Shaping a nanobody against a Nostoc linckia head-tail adaptor protein

The surface this nanobody covers on the head-tail adaptor protein of Nostoc linckia is a patch of strands bordered by loops, where hydrophobic side chains lie among polar ones. All structures and binding effects described here are computed, and none has been measured.

The target, possibly one domain of the full protein: MGEPFTFQPVNGQAGSKYGIFRDAYTGVDTDGVSIATVEPTIGVRLSDFSQAPRRMDICIIRGVTYRVLRSEPDGDGGSMLYLEKTGVS

The starting nanobody: QVQLQESGGGLVQPGGSLRLSCAASGDVSSIIFIGWYRQSPGKQRELVATIFSSGSTTHVYSVKGRFTISRENAKNAWYLQMNSLKPEDTGVYYCHAFLSDYTHSWGQGTQVTVSS

The two are predicted to dock like this:
């Protein structure tokens, strides 16, 4: 279960990848207490990449261009990529 | 800095065709990819198509098979060929560049109106 996105590494060619995207948001929990703003992330399977995604690689998701801030492997062949919108004006 | 200028918009009947052009000037070697976006009245700007320096392209589902993004061999110019136009394609079309310093450049837009 994932959605397609375009991955453009710093060095290499763009390609289509799949991931589980979580957009940034701020909300409240079931007790009505405000939770912190959650930065955008995309969960990926590392085997889908010839080189593991790294800081400054580019993800184009739903027409929005993000840069990778960091990659946190989950120890089970996946990784969570933490993202930041590029060129926010 | 990169400056972008669109041209080729206009009024066309449903089923017709238009070819949009995007000319780039300035530090054009810094362009990582070029995209076309469109904005219909009262809606958010949406991605239509992207072409990367490798020549690979992507298109959103609603225009796949009808629109083609391409690049001129001499570089500094890109095109969006729009065929089988529908009234829903009406909007302002923007050329977009993503640059090596991780910033964006946008043109001023060109109006496309599809109406009988």
């Amino acid at each position: 279960m994932g959605e397609p996105f375009t991955f453009q590494p710093v060095n290499g060619q763009a390609g289509s990848k799949y991931g589980i995207f979580r957009d940034a948001y701020t909300g409240v929990d079931t007790d009505g207490v405000s939770i912190a703003t959650v930065e955008p992330t995309i969960g990926v399977r590392l085997s889908d990449f010839s080189q593991a995604p790294r800081r400054m690689d580019i993800c184009i998701i739903r027409g929005v261009t993000y840069r990778v801030l960091r990659s946190e492997p989950d120890g089970d062949g996946g990784s969570m990529l933490y993202l930041e919108k590029t060129g926010v004006s | 800095q990169v400056q972008l200028q669109e041209s080729g918009g206009g009024l066309v009947q449903p089923g017709g065709s238009l070819r949009l052009s995007c000319a780039a000037s300035g530090d054009v070697s810094s362009i990582i990819f070029i995209g076309w976006y469109r904005q219909s009245p009262g809606k958010q700007r949406e991605l239509v198509a992207t072409i990367f320096s490798s020549g690979s392209t992507t298109h959103v589902y609603s225009v796949k098979g009808r629109f083609t993004i391409s690049r001129e061999n001499a570089k500094n110019a890109w095109y969006l060929q729009m065929n089988s136009l529908k009234p829903e394609d009406t909007g302002v079309y923007y050329c977009h560049a993503f640059l090596s310093d991780y910033t964006h450049s946008w043109g001023q837009g060109t109006q496309v109106t599809v109406s009988s």

Numbering runs sequentially along each chain, rather than by an antibody convention. Substitutions are always in the binder, and each candidate is built on and compared with the running best, initially the starting nanobody.

What does Ile32Asn/Phe33Ser do in CDR1? The candidate comes out far behind in the prediction. Originally Ile32 rests against the target's Gln8 and Phe33 against its Ile60, whereas the variant has no dependable binding position. Losing nonpolar surface is a plausible cause, but the two substitutions cannot be separated.

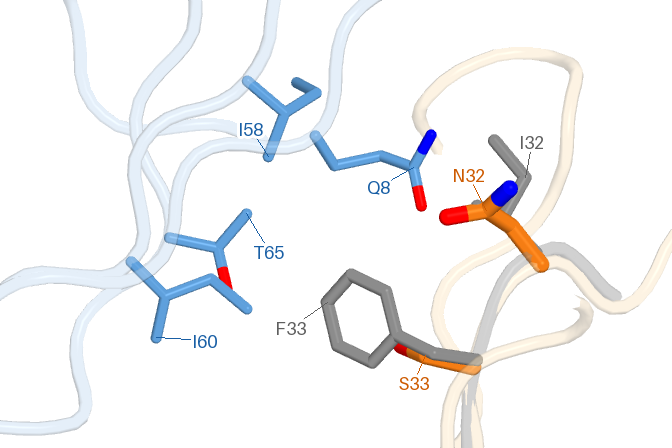
Ile32Asn/Phe33Ser is overlaid on the earlier pose near target Gln8, Ile58, Ile60 and Thr65, with old side chains gray, new ones orange and target residues blue. Only one of the repeated predictions is pictured each time, with dashes for its possible hydrogen bonds; the discussion ignores those that don't recur across predictions.

How does Ile32Asp fare alone? It also falls far behind, and the model cannot place it with confidence. Although the target's Gln8 is polar, its side chain has a hydrocarbon stretch that isoleucine can lean on. Aspartate probably suits this less well, since a charge is costly to shield from water.

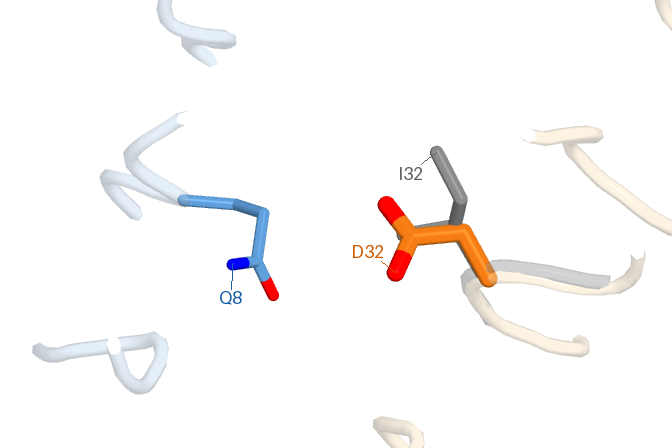
Ile32Asp is overlaid on the earlier pose beside target Gln8.

What follows from Phe52Tyr/His104Gln, in CDR2 and CDR3? The prediction puts it far behind, with its docking uncertain. In the running best, Phe52 touches target Thr6, Ala14 and Ile60. His104 lies against target Thr65, Thr86 and Gly87 and hydrogen-bonds to Thr86. An added hydroxyl at one site or a lost ring at the other could be responsible.

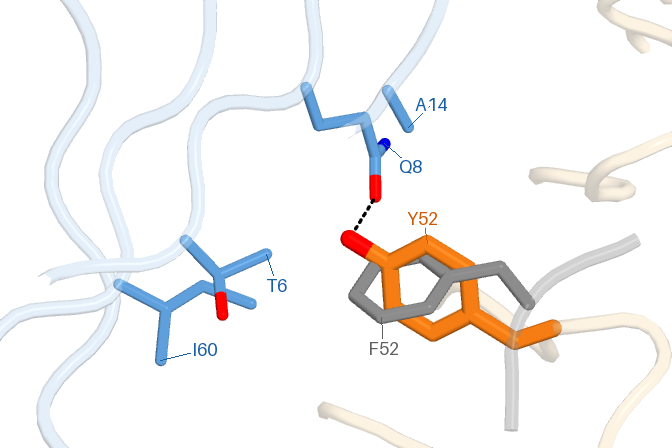
Phe52Tyr is shown with target Thr6, Gln8, Ala14 and Ile60.

How does CDR3 respond to Phe98Ile/Tyr102Gly? This pair lands far behind and yields no reliable complex. Phe98 normally covers the target's Ile58, Thr65 and Thr86, while Tyr102 lies along its Met56, Ile58 and Arg67 and hydrogen-bonds to the Met56 backbone. Removing both rings likely strips much of the cover from Ile58, and glycine may loosen the loop too.

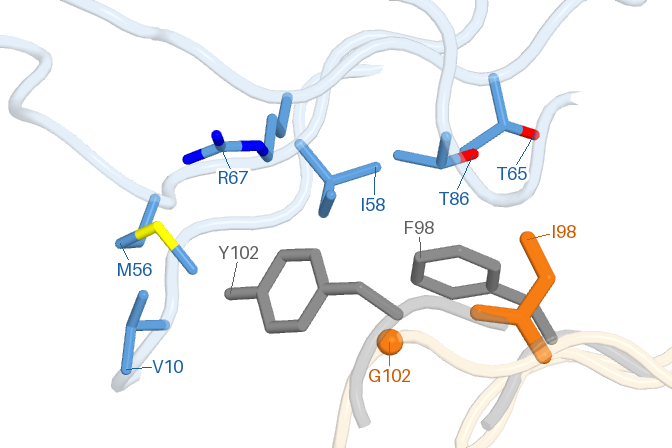
Phe98Ile/Tyr102Gly is overlaid on the earlier pose among target Met56, Ile58, Thr65, Arg67 and Thr86.

What is the effect of Phe33Val? It comes out far behind in the prediction, without a settled placement. Valine is hydrophobic but much shorter than the phenylalanine that meets the target's Ile60. Nonpolar character alone therefore seems insufficient, and reach or shape probably matters as well.

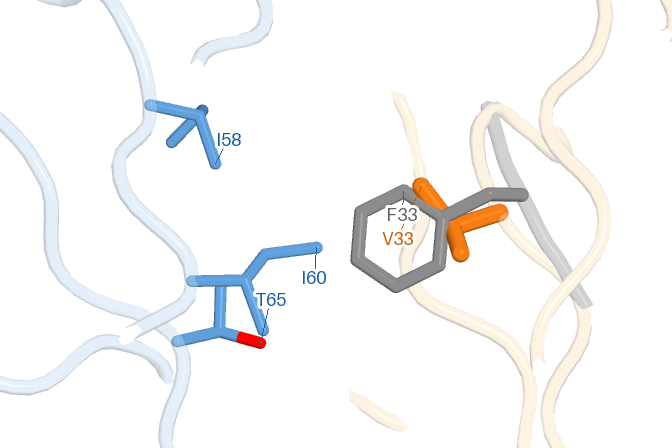
Phe33Val is overlaid on the earlier pose near target Ile58, Ile60 and Thr65.

Where does Ile32His/Thr103Glu stand? Far behind the running best, with no trustworthy model of binding. Histidine puts a polar ring where isoleucine meets target Gln8, and glutamate adds charge at a CDR3 position that only grazes target Gly87. Position 32 is the likelier culprit given the aspartate result, although the glutamate could contribute.

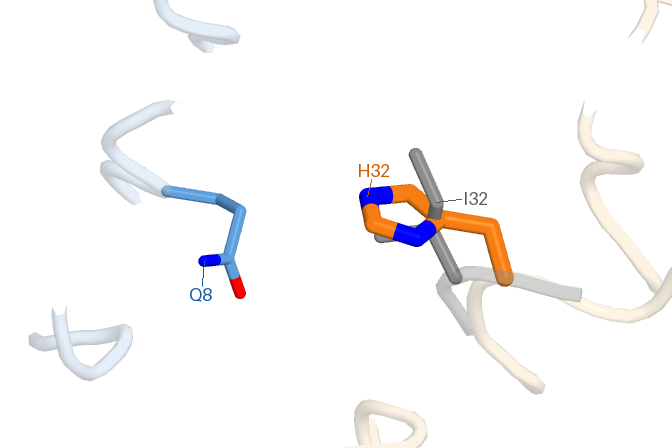
Ile32His is shown beside target Gln8.

What does Ser54Gln/Ser56Ile do in CDR2? It comes out ahead in the prediction and becomes the running best. Gln54 sits against the target's Gln13, as serine did. The binder's Ser56 had no consistent partner, but Ile56 reaches target Ala14, whose methyl group suits a nonpolar neighbour. That added contact may explain the gain, though neither substitution is tested alone. Both are carried forward.

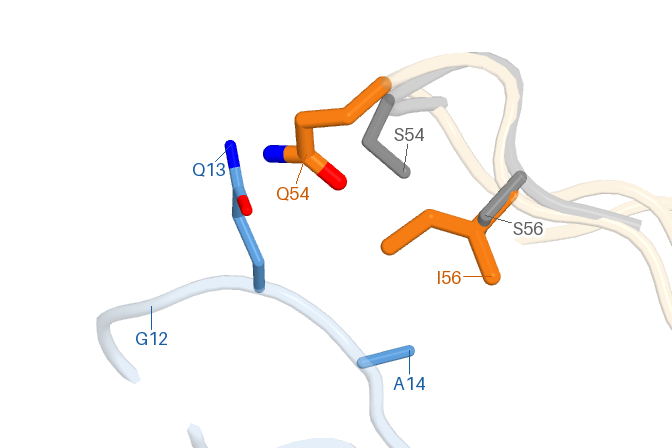
Ser54Gln/Ser56Ile is shown with target Gly12, Gln13 and Ala14.

How does Tyr102Leu compare with this design? It falls behind in the prediction. Leucine still touches target Met56 and makes a backbone-to-backbone hydrogen bond with target Gly87. However, it loses tyrosine's bond to the Met56 backbone and its contacts with target Ile58 and Arg67, and the binder's Ile32 slips off target Gln8. A shorter side chain with no hydroxyl apparently does only part of tyrosine's job.

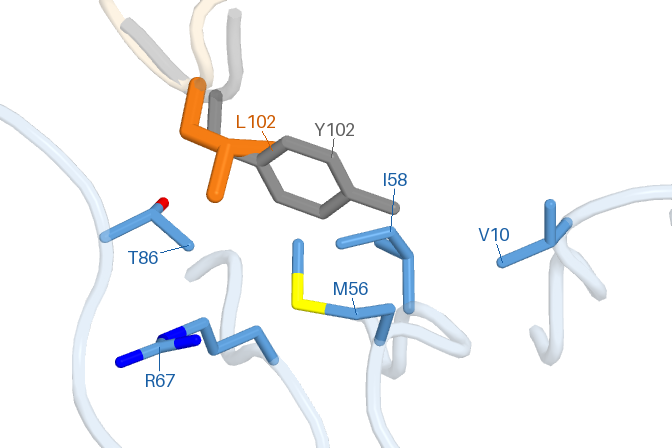
Tyr102Leu is shown among target Val10, Met56, Ile58, Arg67 and Thr86.

And Gln54Ser/Phe98Ile? The candidate ends up far behind, and its position on the target is unresolved. Serine at binder position 54 was compatible with docking in the starting design, so suspicion falls mainly on Ile98. A branched side chain may not span target Ile58, Thr65 and Thr86 as a flat ring does.

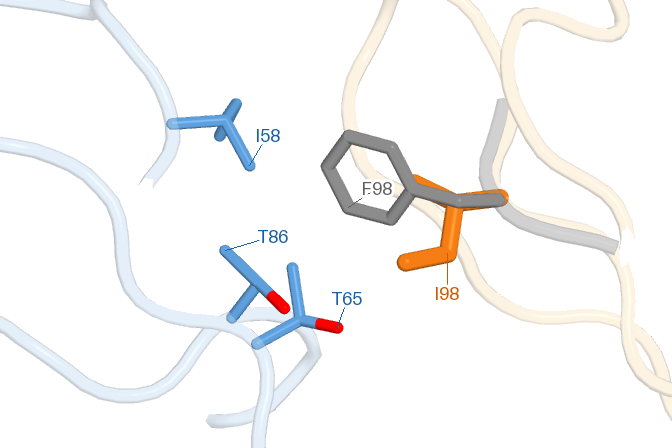
Phe98Ile is overlaid on the earlier pose near target Ile58, Thr65 and Thr86.

What happens with Tyr102Asp? The prediction leaves it far behind, with no convincing bound arrangement. Aspartate might in principle pair with the target's Arg67, but it is short and offers little to the hydrophobic Met56 and Ile58 there. Since leucine at least keeps the complex in place, nonpolar surface seems more useful here than an opposite charge.

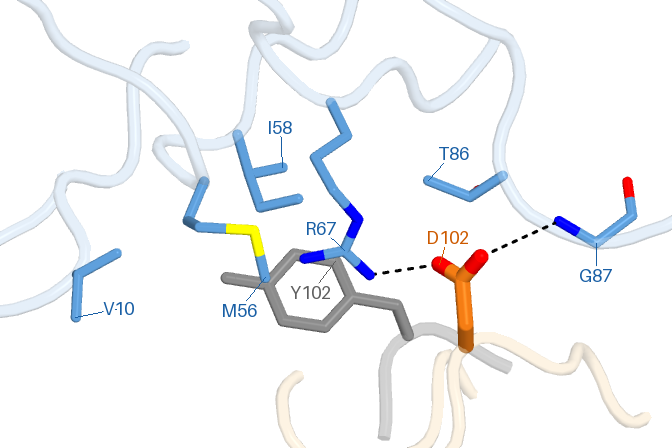
Tyr102Asp is shown with target Met56, Ile58, Arg67, Thr86 and Gly87.

What comes of Phe33Trp/Phe52Leu? It trails far behind and cannot be docked reliably. Both phenylalanines meet the target's Ile60, and in the running best Phe52 also touches its Thr6, Gln8 and Ala14. Tryptophan may crowd this shared site, or leucine may leave a gap. Enlarging one side chain evidently does not make up for shrinking the other in this case.

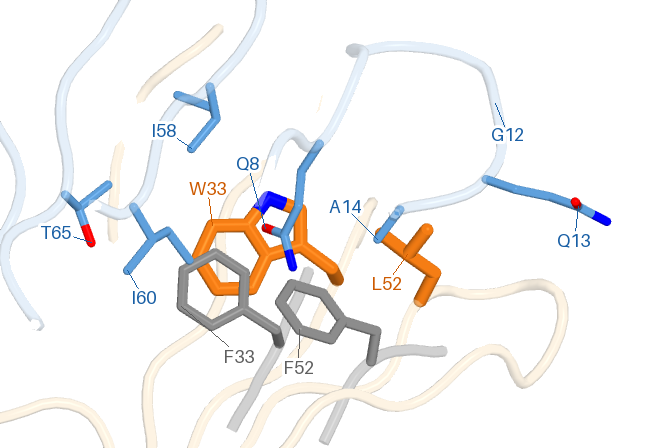
Phe33Trp/Phe52Leu is shown near target Gln8, Ala14, Ile58, Ile60 and Thr65.

How does Phe52Tyr do by itself? It comes out far behind in the prediction, again lacking a dependable pose. The only addition is a hydroxyl, which may find neither room nor a hydrogen-bond partner among target Thr6, Gln8, Ala14 and Ile60. This substitution could thus account for the earlier Phe52Tyr/His104Gln result, leaving the effect of glutamine at 104 unknown.

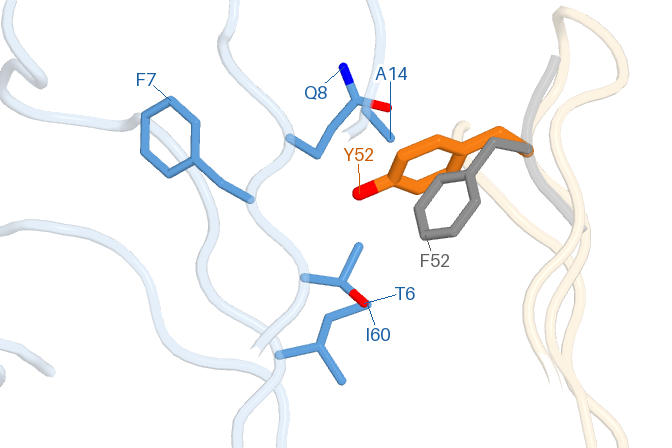
Phe52Tyr is overlaid on the earlier pose among target Thr6, Phe7, Gln8, Ala14 and Ile60.

What about Phe52Gly/Gln54Ser? This candidate, too, is far behind, and no clear binding mode emerges. Glycine removes the whole side chain linking the target's Ala14 loop to its Ile60 strand. That probably outweighs the return to serine beside target Gln13, though the two effects are mixed.

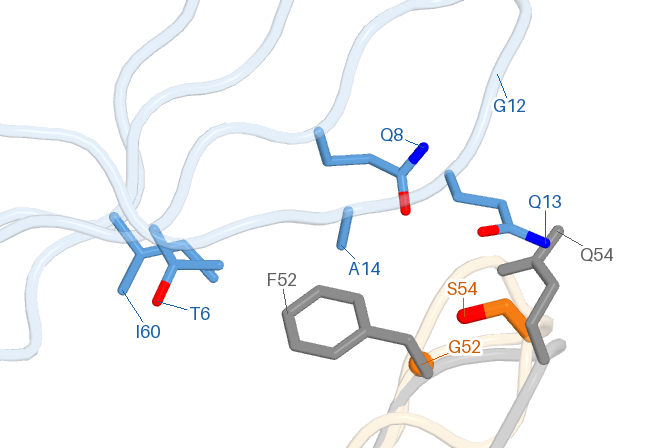
Phe52Gly/Gln54Ser is overlaid on the earlier pose near target Thr6, Gln8, Gln13, Ala14 and Ile60.

Where does the prediction place Ile32Phe/Tyr102Arg? Far behind, with the complex poorly defined. Phenylalanine is bulkier than the isoleucine against target Gln8, while arginine gives up the tyrosine ring and would bring positive charge near target Arg67. Crowding and repulsion are both reasonable explanations, and this pair cannot distinguish them.

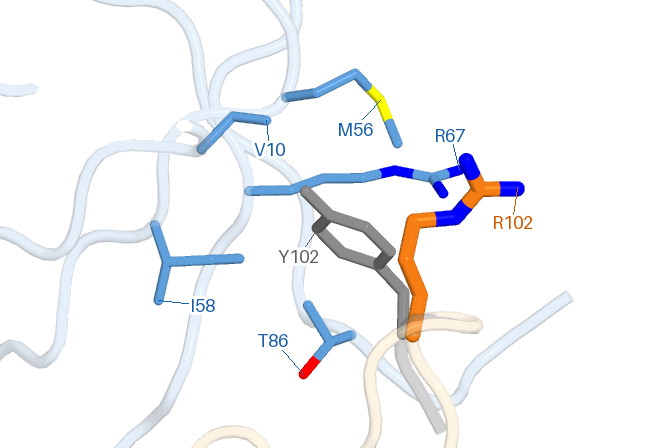
Tyr102Arg is overlaid on the earlier pose near target Met56, Ile58, Arg67 and Thr86.

How is Phe52Gln received? It drops far behind, and its placement is unreliable. Glutamine could hydrogen-bond with target Thr6 or Gln8, but it replaces a broad nonpolar face against target Ala14 and Ile60 with a flexible polar chain. Taken with the tyrosine result, this suggests a site that wants a ring without a polar tip.

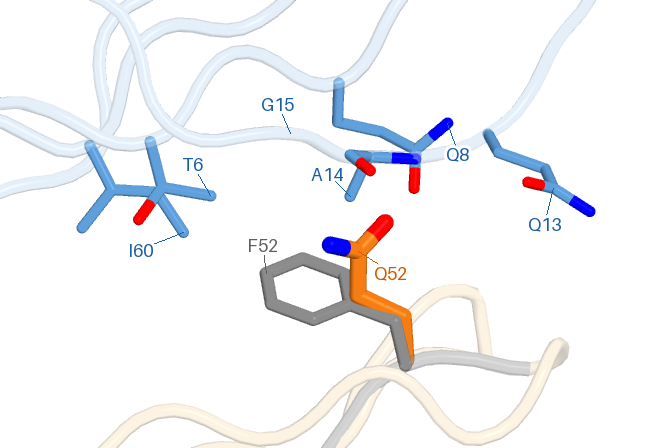
Phe52Gln is overlaid on the earlier pose among target Thr6, Gln8, Ala14 and Ile60.

What does Gln54Met/Phe98Met bring? The prediction sets it far behind, without a credible docked structure. Methionine at 98 is hydrophobic but lacks the rigid face that covers target Ile58, Thr65 and Thr86. Every candidate replacing Phe98 fares badly, yet each carries another substitution, here one beside target Gln13, so the case for the ring is circumstantial.

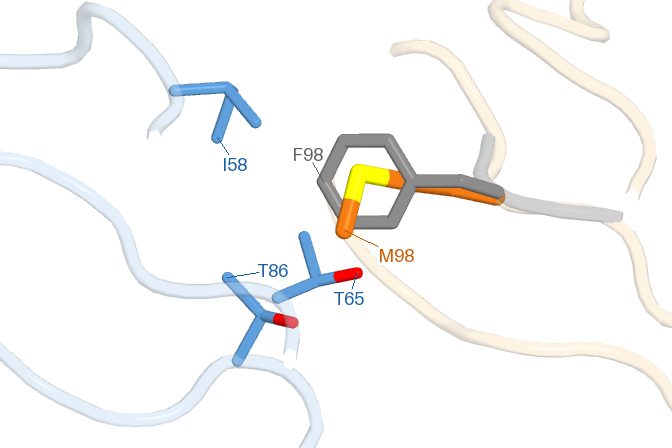
Phe98Met is overlaid on the earlier pose near target Ile58, Thr65 and Thr86.

What does Ile56Trp do in CDR2? It comes out ahead in the prediction and is kept. Isoleucine touched only the target's Ala14, whereas tryptophan also spreads over its Thr6, Gly15 and Ser16. These small residues probably leave an open surface on which a broad indole ring can lie. As a lone substitution, it can take the credit for the gain.

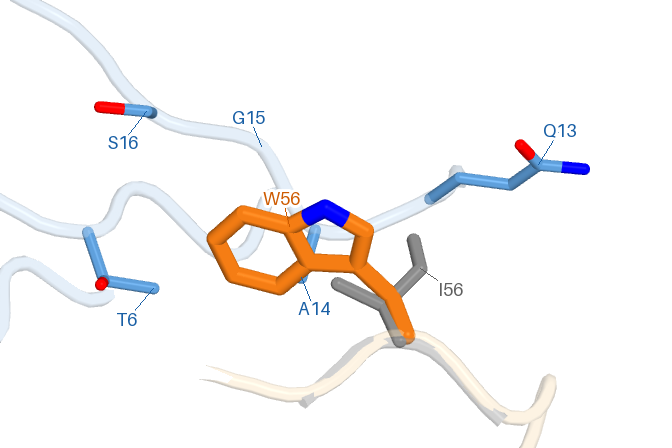
Ile56Trp is shown with target Thr6, Gln13, Ala14, Gly15 and Ser16.

The best design overall carries Ser54Gln/Ser56Trp. It comes out far ahead of the start in the prediction, and its modelled interface is moderately confident.

Its sequence: QVQLQESGGGLVQPGGSLRLSCAASGDVSSIIFIGWYRQSPGKQRELVATIFSQGWTTHVYSVKGRFTISRENAKNAWYLQMNSLKPEDTGVYYCHAFLSDYTHSWGQGTQVTVSS

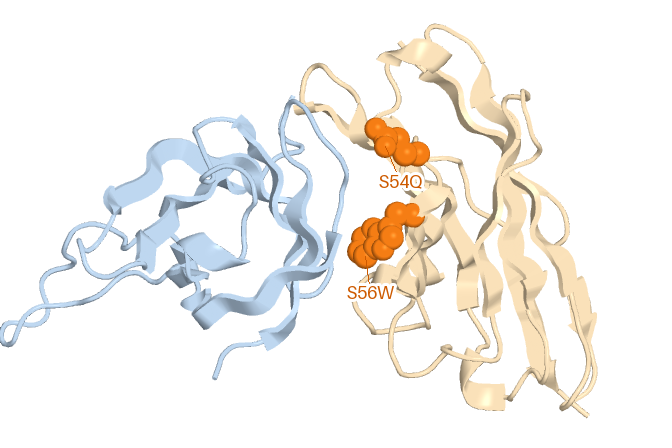
The final complex shows the target in pale blue and the binder in pale orange, with side chains that differ from the start as orange spheres.

For this target, the predictions favor a binder that covers Ile58 and Ile60 with aromatic rings. On the binder, that means phenylalanine at 33 and 52 and, less certainly, at 98, with tyrosine at 102 to combine packing with a hydrogen bond to the target's Met56 backbone. Isoleucine is preferred at 32, against target Gln8. Binder position 56 rewards a large ring over target Ala14, Gly15 and Ser16, with Gln54 alongside, though its own contribution is unproven. The binder's His104 at target Thr86 and its framework Tyr37 and Leu47 at target Gly63 complete the modelled interface, but none is tested alone. The predictions argue against shrinking the central rings, putting charge at 32 or 102, or adding even a hydroxyl at 52.